Editing an antibody Fv against an acyl-CoA thioester hydrolase

The target was an acyl-CoA thioester hydrolase from the Bacteroidota/Chlorobiota group: MKSHETFVKVRYAETDQMGVVYHGNYPQYLEIARIDWLDSLGVSYKNMEEEGIMLPVFELNLKYHKPITFDENIRIETRLRELPNVKIIFDYIIFNETGEKVTSATSTLVFMDSKTRKPIRCPKYIHEKLEG

The starting Fv, numbered sequentially along each chain, was: VH: DVQLQESGPSLVKPSQTLSLTCSVTGDSITRRLWSWIRKFPGNRLEYMGYVMGRGVTYYNPSLKSRISITRDTSKNQYYLDLNSVTTEDTATYYCANNKGDYWGQGTLVTVSA VL: DIVLTQSPATLSVTPGNSVSLSCRASQSIDEELHWYQQKSHESPRLLIKYGSERESGIPSRFRGRGRGTRFRLSINSVETEDFGMYFCQQGDSAPYTFGGGTKLEIK

Predicted starting complex, target first:
């Protein structure tokens, strides 16, 4: 499905005393990229939440191929795996400044009604925007 | 819609610097990764390097100290400088975003004495 | 550098027949393989990204498959507009190298 590039500068707070990003801080990069991806197609997280739709993470898988360091500009390629039903699945690749693949990841999120707190199908207006 | 166009000389003498400009319209160059790619006679494509919209560059090691890629965000342009050219640098030069969905028309540069 | 070897160098085909083009990587690139078409006097046109995803506006007769080191581009029922050069490019590690190309020509 359609891909999107997001650029993130690694901050000092994200690194450990060896100067590399702590493995537990990678999900925030994926979140930035996922939100940016949705925004690029006109799907706002804020608007979804105002309309009573939550998108919590169900599953997250990361593979750490090479470390990332403070002050590095990373490039995150995000793509939708398939048109969603109840779950939406994103694939991510993070590249370092020298263009090497350093991280690969997958996130699975679930569309949920915020009032009932039950899973729902991807709303039609969102699904249509994702079809592109 | 994003459009790219190469400009610069079509003829460069050996040992001189080849300098090209890519003009981008339809989006800010700060939002993408921008590449230079060349096609030699005989249809071989070579990836030369890129610049991120925030100024970070990558250069193909085969071109090392000869290549420089820069940008001017106020003009929405990015540039290629290739130093010390030889006849082996004769090629059609393309600018493109790194995803490859937007390409310039290409400009033939001949290196000849 | 990751080397991409395309085969065959030339494919002659009668319009209406189907063809398959090969691209082999010198090391695993997972799904980071993209296919381009280039007709005479035109810029490259992105056809397939990530091994199998058609770019918007690309006809369904173009299909990509593969992962790791072996990739194929299939064109079902070749049309006269399909003749030209086809290149694969890897996006796994810079420099993002291209294959040597396959020329698709009329038989």
């Amino acid at each position: 499905m359609k891909s999107h590039e997001t650029f993130v500068k690694v901050r000092y707070a994200e690194t450990d005393q060896m100067g590399v990003v702590y493995h537990g801080n990678y999900p925030q990069y994926l979140e930035i990229a996922r939100i940016d991806w949705l925004d690029s197609l006109g799907v706002s997280y804020k608007n979804m939440e105002e309309e009573g739709i939550m998108l919590p993470v169900f599953e997250l898988n990361l593979k750490y191929h090479k470390p990332i360091t403070f002050d590095e500009n990373i490039r995150i390629e995000t793509r939708l795996r398939e048109l969603p039903n109840v779950k939406i699945i994103f694939d991510y690749i993070i590249f370092n400044e020298t263009g090497e693949k350093v991280t690969s990841a997958t996130s699975t999120l679930v569309f949920m009604d915020s009032k009932t707190r039950k899973p729902i199908r991807c709303p039609k207006y969102i699904h249509e925007k994702l079809e592109g | 819609d994003v459009q790219l166009q190469e400009s610069g000389p079509s003829l460069v003498k050996p040992s001189q610097t080849l300098s090209l400009t890519c003009s981008v319209t339809g989006d800010s160059i700060t939002r993408r990764l921008w590449s230079w790619i060349r096609k030699f006679p005989g249809n071989r494509l070579e990836y030369m390097g890129y610049v991120m919209g925030r100024g970070v560059t990558y250069y193909n090691p085969s071109l090392k100290s000869r290549i420089s890629i820069t940008r001017d965000t106020s003009k929405n342009q990015y540039y290629l400088d290739l130093n010390s050219v030889t006849t082996e640098d004769t090629a059609t030069y393309y600018c493109a975003n790194n995803k490859g969905d937007y390409w310039g028309q290409g400009t033939l540069v001949t290196v000849s004495a | 550098d990751i080397v991409l070897t395309q085969s065959p160098a030339t494919l002659s085909v009668t319009p209406g027949n189907s063809v398959s083009l090969s691209c082999r990587a010198s090391q695993s690139i997972d799904e980071e393989l993209h296919w381009y078409q280039q007709k005479s006097h035109e810029s490259p046109r992105l056809l397939i990204k990530y091994g199998s995803e058609r770019e918007s506006g690309i006809p369904s007769r173009f299909r990509g498959r593969g992962r790791g080191t072996r990739f194929r581009l299939s064109i079902n029922s070749v049309e006269t507009e399909d003749f030209g050069m086809y290149f694969c490019q890897q996006g796994d590690s810079a420099p993002y190298t291209f294959g040597g190309g396959t020329k698709l020509e009329i038989k």

Every structure and every effect on binding described here was a computational prediction, not a measurement.

The first candidate combined heavy-chain T to R at position 57 with light-chain D to N at position 30. T57 had only grazed target E97, while D30 had formed a salt bridge with target K101. Predicted affinity fell sharply, and the complex could not be modelled with confidence. Losing the charge pair may have mattered, but the bulky arginine could also have been responsible. The starting Fv remained the working design.

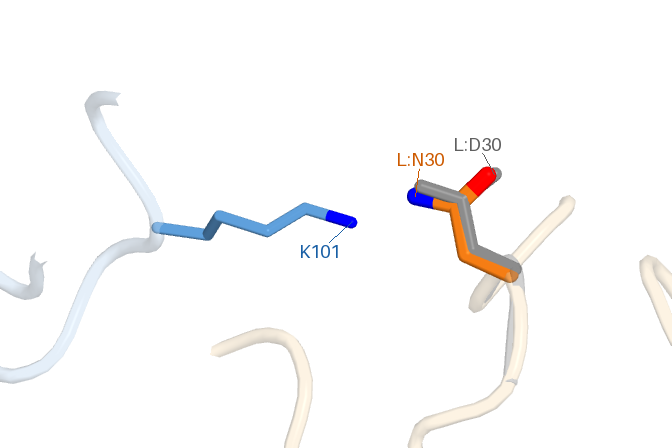
Light-chain D to N at position 30, overlaid on the earlier pose near target K101, with the old side chain gray, the new one orange and target residues blue. These views use one predicted model apiece and draw its polar contacts as dashes; only those that persist from model to model count as bonds in the text.

Next came heavy-chain M to W at position 52 and light-chain D to N at position 92. M52 had packed against target F7 and N73, and D92 had held target K101 through a salt bridge and a backbone hydrogen bond. Predicted affinity rose, and both edits entered the working design. W52 kept the methionine's partners and added target I74 and R75, while N92 hydrogen-bonded to K101. The broad indole plausibly covered this surface better, though the two edits could not be credited separately.

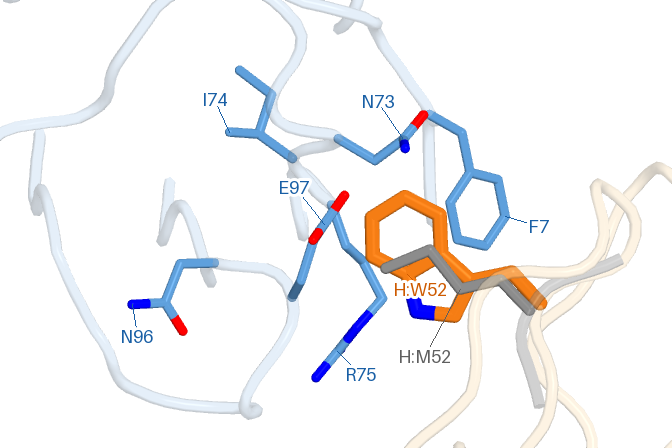
Heavy-chain M to W at position 52, with target F7, N73, I74, R75, N96 and E97.

The third candidate carried heavy-chain V to P at position 56, light-chain Y to N at position 50 and light-chain S to D at position 93. On the target, V56 had rested against N73 and E97, Y50 had packed on S3 and R79 and hydrogen-bonded to E77, and S93 had brushed G99. It underperformed in silico and was set aside. P56 retained only N73, N50 scarcely reached R79, and heavy-chain W52 lost N73 and I74. D93 gained packing on target E100 and a hydrogen bond to the K101 backbone, but the losses apparently outweighed this.

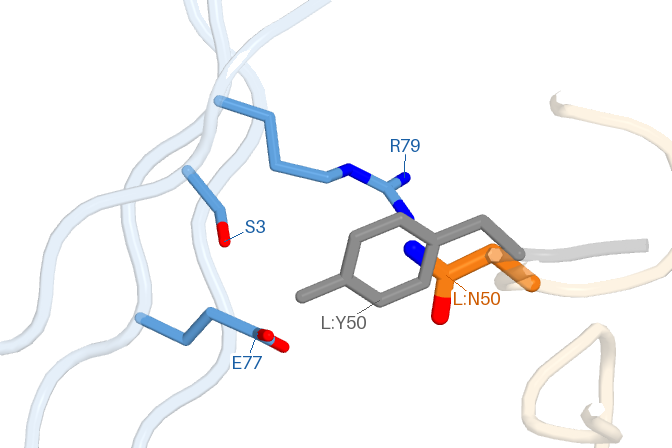
Light-chain Y to N at position 50, with target S3, E77 and R79.

Three light-chain edits followed in CDR-L3: S to G at position 93, A to K at position 94 and Y to F at position 96. S93 had lain lightly against target G99, A94 had packed on it and bonded to it backbone to backbone, and Y96 had hydrogen-bonded to its backbone and to target R75. Predicted affinity was far lower, no reliable pose emerged, and the edits were dropped. A looser backbone, a long lysine in place of a methyl group, or the missing hydroxyl could each have upset the fit around G99.

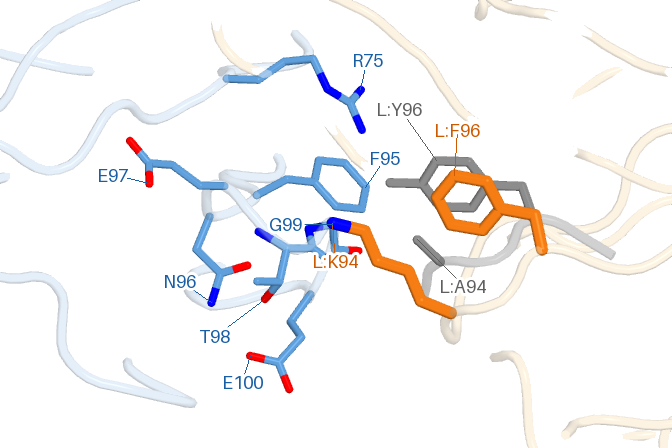
Light-chain Y to F at position 96 and A to K at position 94, overlaid on the earlier pose beside target R75 and F95 through E100.

The fifth candidate changed heavy-chain L to Y at position 33, where the leucine had packed against target F7 and R75. It underperformed badly in silico, with no dependable placement on the target, and was discarded. The ring was probably too large or too rigid for the space the leucine occupied.

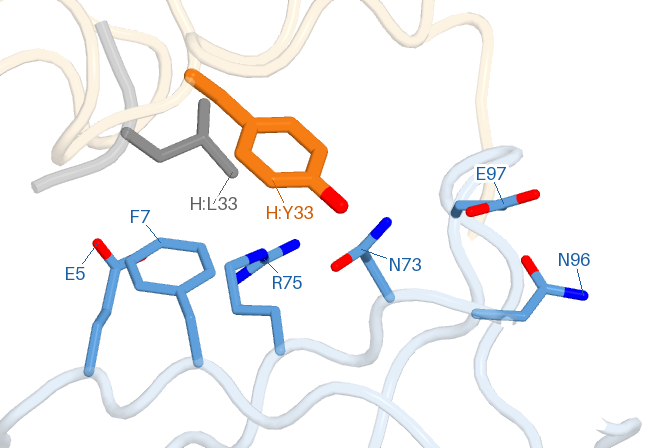
Heavy-chain L to Y at position 33, with target E5, F7, N73, R75, N96 and E97.

In CDR-H3, heavy-chain N to W at position 98 replaced a residue that had made only glancing contact with target R75. Predicted affinity fell, so the asparagine stayed. W98 packed on R75 and hydrogen-bonded to target E5, but heavy-chain L33 lost R75, V56 lost target N73, and K99 lost its bond to the target S3 backbone. The tryptophan seemed to make its contacts at the expense of established ones.

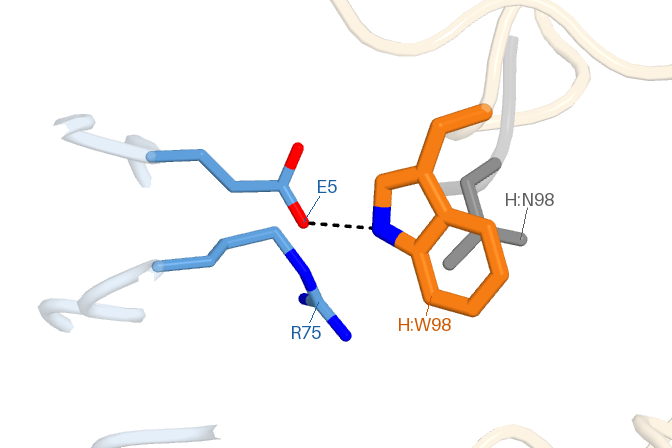
Heavy-chain N to W at position 98, with target E5 and R75.

Light-chain Y to T at position 96 removed the tyrosine that had hydrogen-bonded to target R75 and the G99 backbone. Predicted affinity dropped steeply, the pose became uncertain, and the edit was rejected. Threonine has a hydroxyl but much less reach. Taken with the earlier phenylalanine candidate, this suggested a need for a hydroxyl at the end of a long side chain, although only the threonine was tested alone.

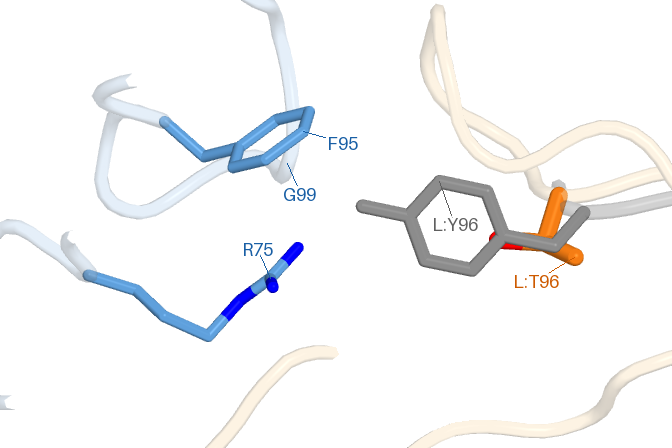
Light-chain Y to T at position 96, with target R75, F95 and G99.

The eighth candidate made heavy-chain N to K at position 98, again replacing the asparagine at the edge of target R75. Predicted affinity was much lower, without a trustworthy pose, and the working design stood. As with tryptophan, a longer side chain may have fitted poorly, and lysine would also have brought positive charge close to the arginine.

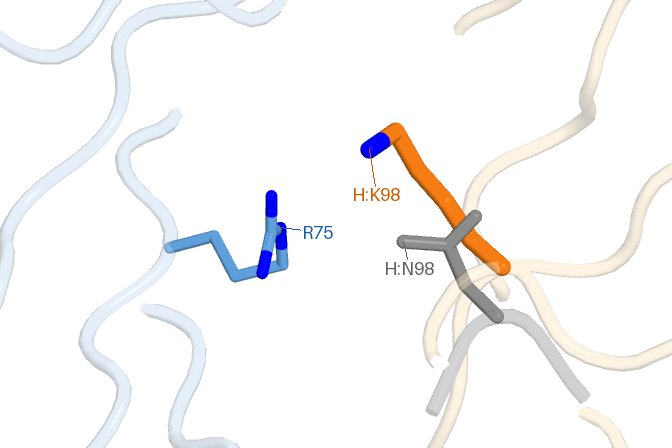
Heavy-chain N to K at position 98, with target R75.

Heavy-chain L to F at position 33 returned to the leucine lying against target F7 and R75. This candidate heavily underperformed in silico, could not be placed reliably, and was not kept. Since phenylalanine lacks tyrosine's hydroxyl, the ring itself was the likely problem in both.

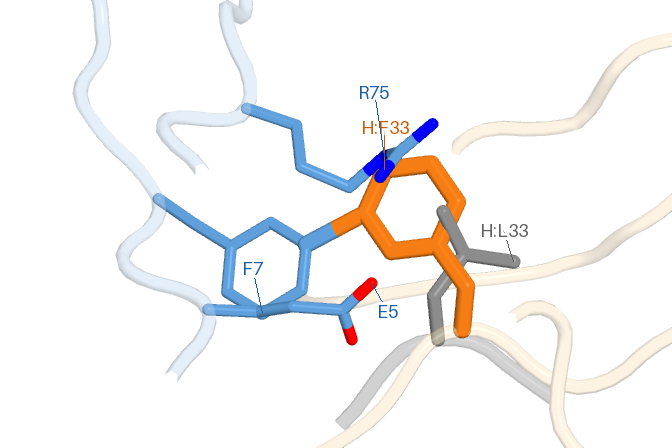
Heavy-chain L to F at position 33, with target E5, F7 and R75.

Light-chain S to N at position 93 replaced the serine that had skimmed target G99. Predicted affinity was higher, and the edit joined the working design. N93 hydrogen-bonded to the backbone of target K101, although heavy-chain K99 lost its bond to target S3. The longer polar side chain probably reached a partner that serine could not. Aspartate had bonded to the same backbone in the third candidate, where other edits obscured its effect.

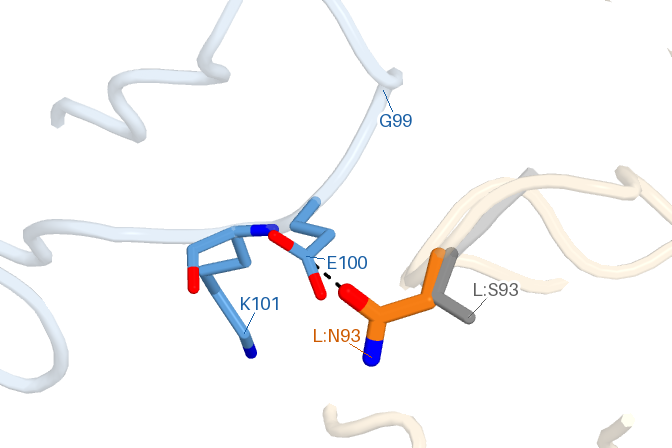
Light-chain S to N at position 93, with target G99, E100 and K101.

Heavy-chain L to Y at position 33 was then tried in this new background, where the leucine packed on target R75. Predicted affinity again fell sharply, with no settled pose, and L33 was retained. The repeat strengthened the inference that an aromatic ring did not fit here.

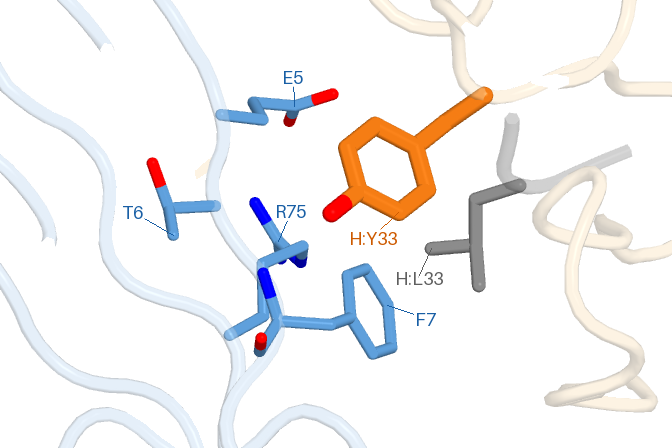
Heavy-chain L to Y at position 33, with target E5, T6, F7 and R75.

The twelfth candidate brought together heavy-chain W to S at position 52, heavy-chain V to N at position 56 and light-chain N to D at position 92. On the target, W52 had covered F7 and N73, V56 had touched N73 and E97, and N92 had hydrogen-bonded to K101. Predicted affinity was far lower, the binding mode was unresolved, and none of the edits was kept. D92 had been compatible with the starting pose, so the loss of nonpolar surface in CDR-H2 was the likelier cause, though it was not isolated.

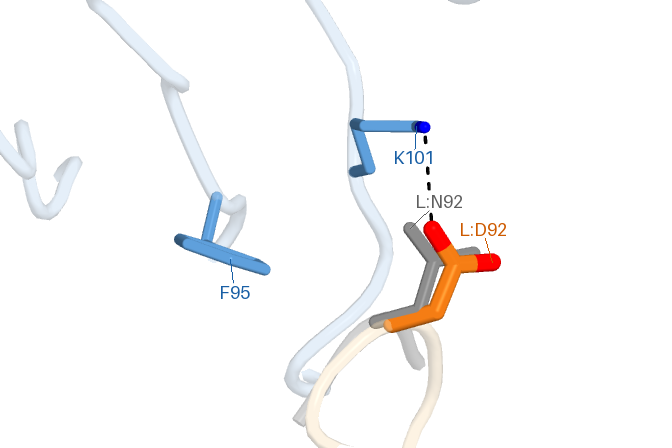
Light-chain N to D at position 92, with target F95 and K101.

Heavy-chain Y to T at position 50 altered a residue that had hydrogen-bonded to the backbone of target E97 and G99. The candidate underperformed by a wide margin in silico, gave no convincing complex, and was dropped. As at light-chain position 96, threonine was presumably too short to reach the target loop.

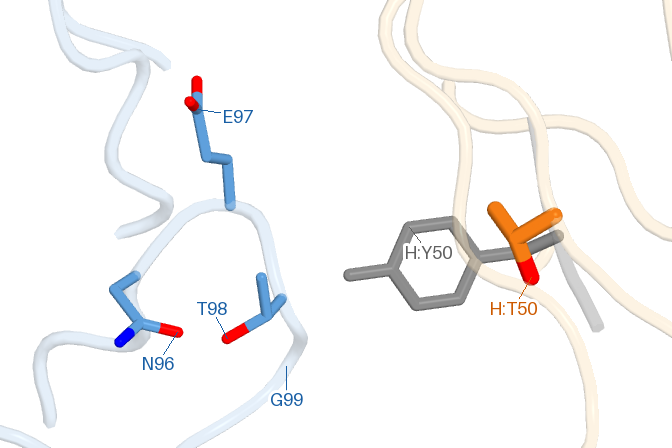
Heavy-chain Y to T at position 50, with target N96, E97, T98 and G99.

Light-chain E to L at position 32 changed a glutamate that had packed on target I93 while sitting near the like-charged target E77. This candidate outperformed in silico and became the working design. L32 kept the I93 contact, probably relieving repulsion while giving the isoleucine a nonpolar partner. Contacts also shifted elsewhere: heavy-chain N98 gained a hydrogen bond to target E5 and K99 recovered its bond to target S3, while light-chain E53 stopped packing on target M1.

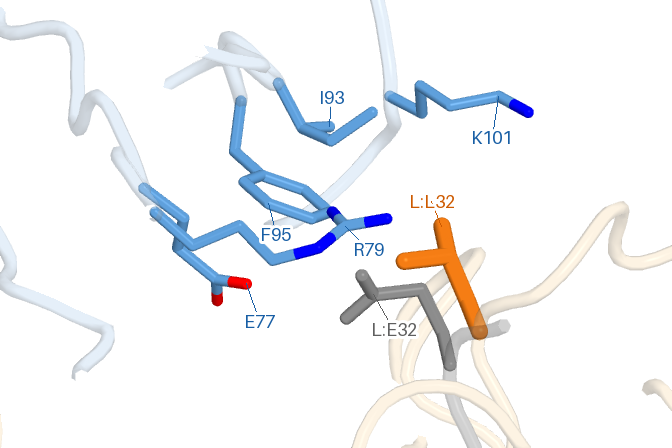
Light-chain E to L at position 32, with target E77, R79, I93, F95 and K101.

Heavy-chain V to I at position 56 enlarged the side chain resting on target N73 and E97. Predicted affinity was essentially unchanged, and the valine stayed. I56 touched the same residues, so the extra carbon apparently added little.

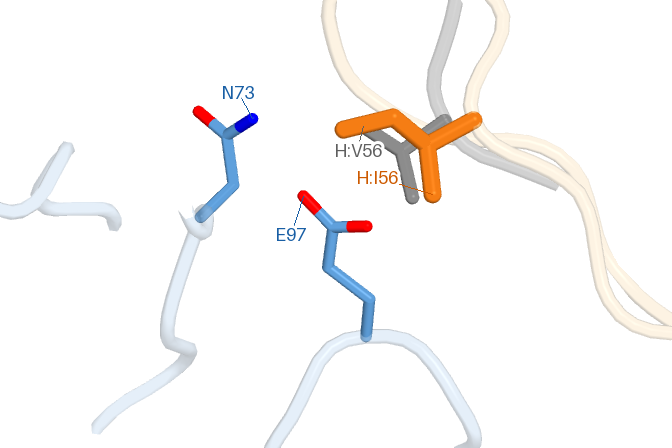
Heavy-chain V to I at position 56, with target N73 and E97.

The sixteenth candidate combined heavy-chain K to P at position 99, heavy-chain D to E at position 101 and light-chain E to D at position 31. K99 had packed on target S3 and bonded to its backbone, D101 had had no persistent target contact, and E31 had packed and formed a salt bridge with target R79. Predicted affinity rose, and all three edits were carried forward. P99 made no lasting contact, E101 grazed target K2 and S3, and D31 preserved the salt bridge. Heavy-chain W52 gained target N96 and E97, and heavy-chain R54 gained target F7. Against that, heavy-chain N98 lost its bond to target E5, light-chain E53 its salt bridge to R79, and light-chain Y96 its bond to target R75. Proline may have stiffened CDR-H3, but the contacts did not clearly explain the gain or assign it to one edit.

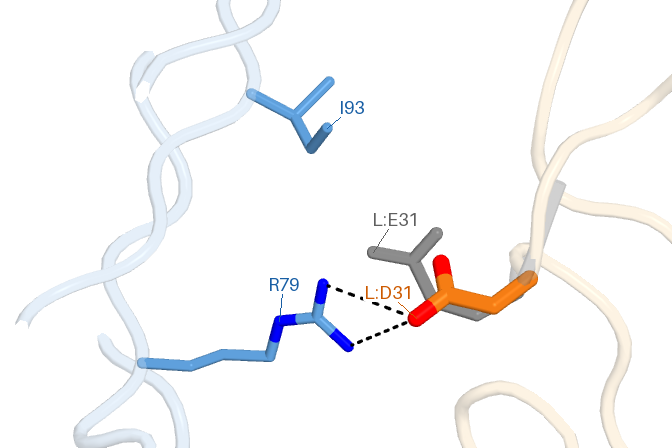
Light-chain E to D at position 31, with target R79 and I93.

That candidate was the best overall, with a confidently modelled interface and a predicted affinity far higher than at the start. It had acquired heavy-chain W52, P99 and E101, and light-chain D31, L32, N92 and N93.

Its sequence was: VH: DVQLQESGPSLVKPSQTLSLTCSVTGDSITRRLWSWIRKFPGNRLEYMGYVWGRGVTYYNPSLKSRISITRDTSKNQYYLDLNSVTTEDTATYYCANNPGEYWGQGTLVTVSA VL: DIVLTQSPATLSVTPGNSVSLSCRASQSIDDLLHWYQQKSHESPRLLIKYGSERESGIPSRFRGRGRGTRFRLSINSVETEDFGMYFCQQGNNAPYTFGGGTKLEIK

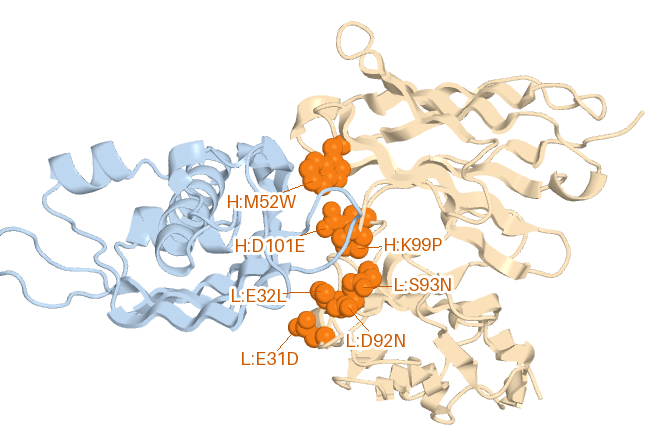
The whole final complex, with the target pale blue, the binder pale orange and side chains that differ from the start as orange spheres.

Overall, the predictions favored a binder that read the backbone of the target's E97 to K101 loop with polar groups. Tyrosines at heavy-chain 50 and light-chain 96 supplied the reach, small light-chain A94 lay against G99, and asparagines at light-chain 92 and 93 bonded to K101. On the neighboring strands, the models favored a broad aromatic at heavy-chain 52 over target F7 and N73 to R75, leucine at heavy-chain 33 against R75, and valine or isoleucine at heavy-chain 56. They preferred leucine at light-chain 32 against target I93. The best design also kept acids at light-chain 30 and 31 for target K101 and R79, and light-chain Y50 for target E77 and R79, though these were only varied alongside other edits.

The predictions argued against aromatic rings at heavy-chain 33, large or positive side chains at heavy-chain 98, short replacements for the loop-binding tyrosines, and an acid at light-chain 32 beside target E77.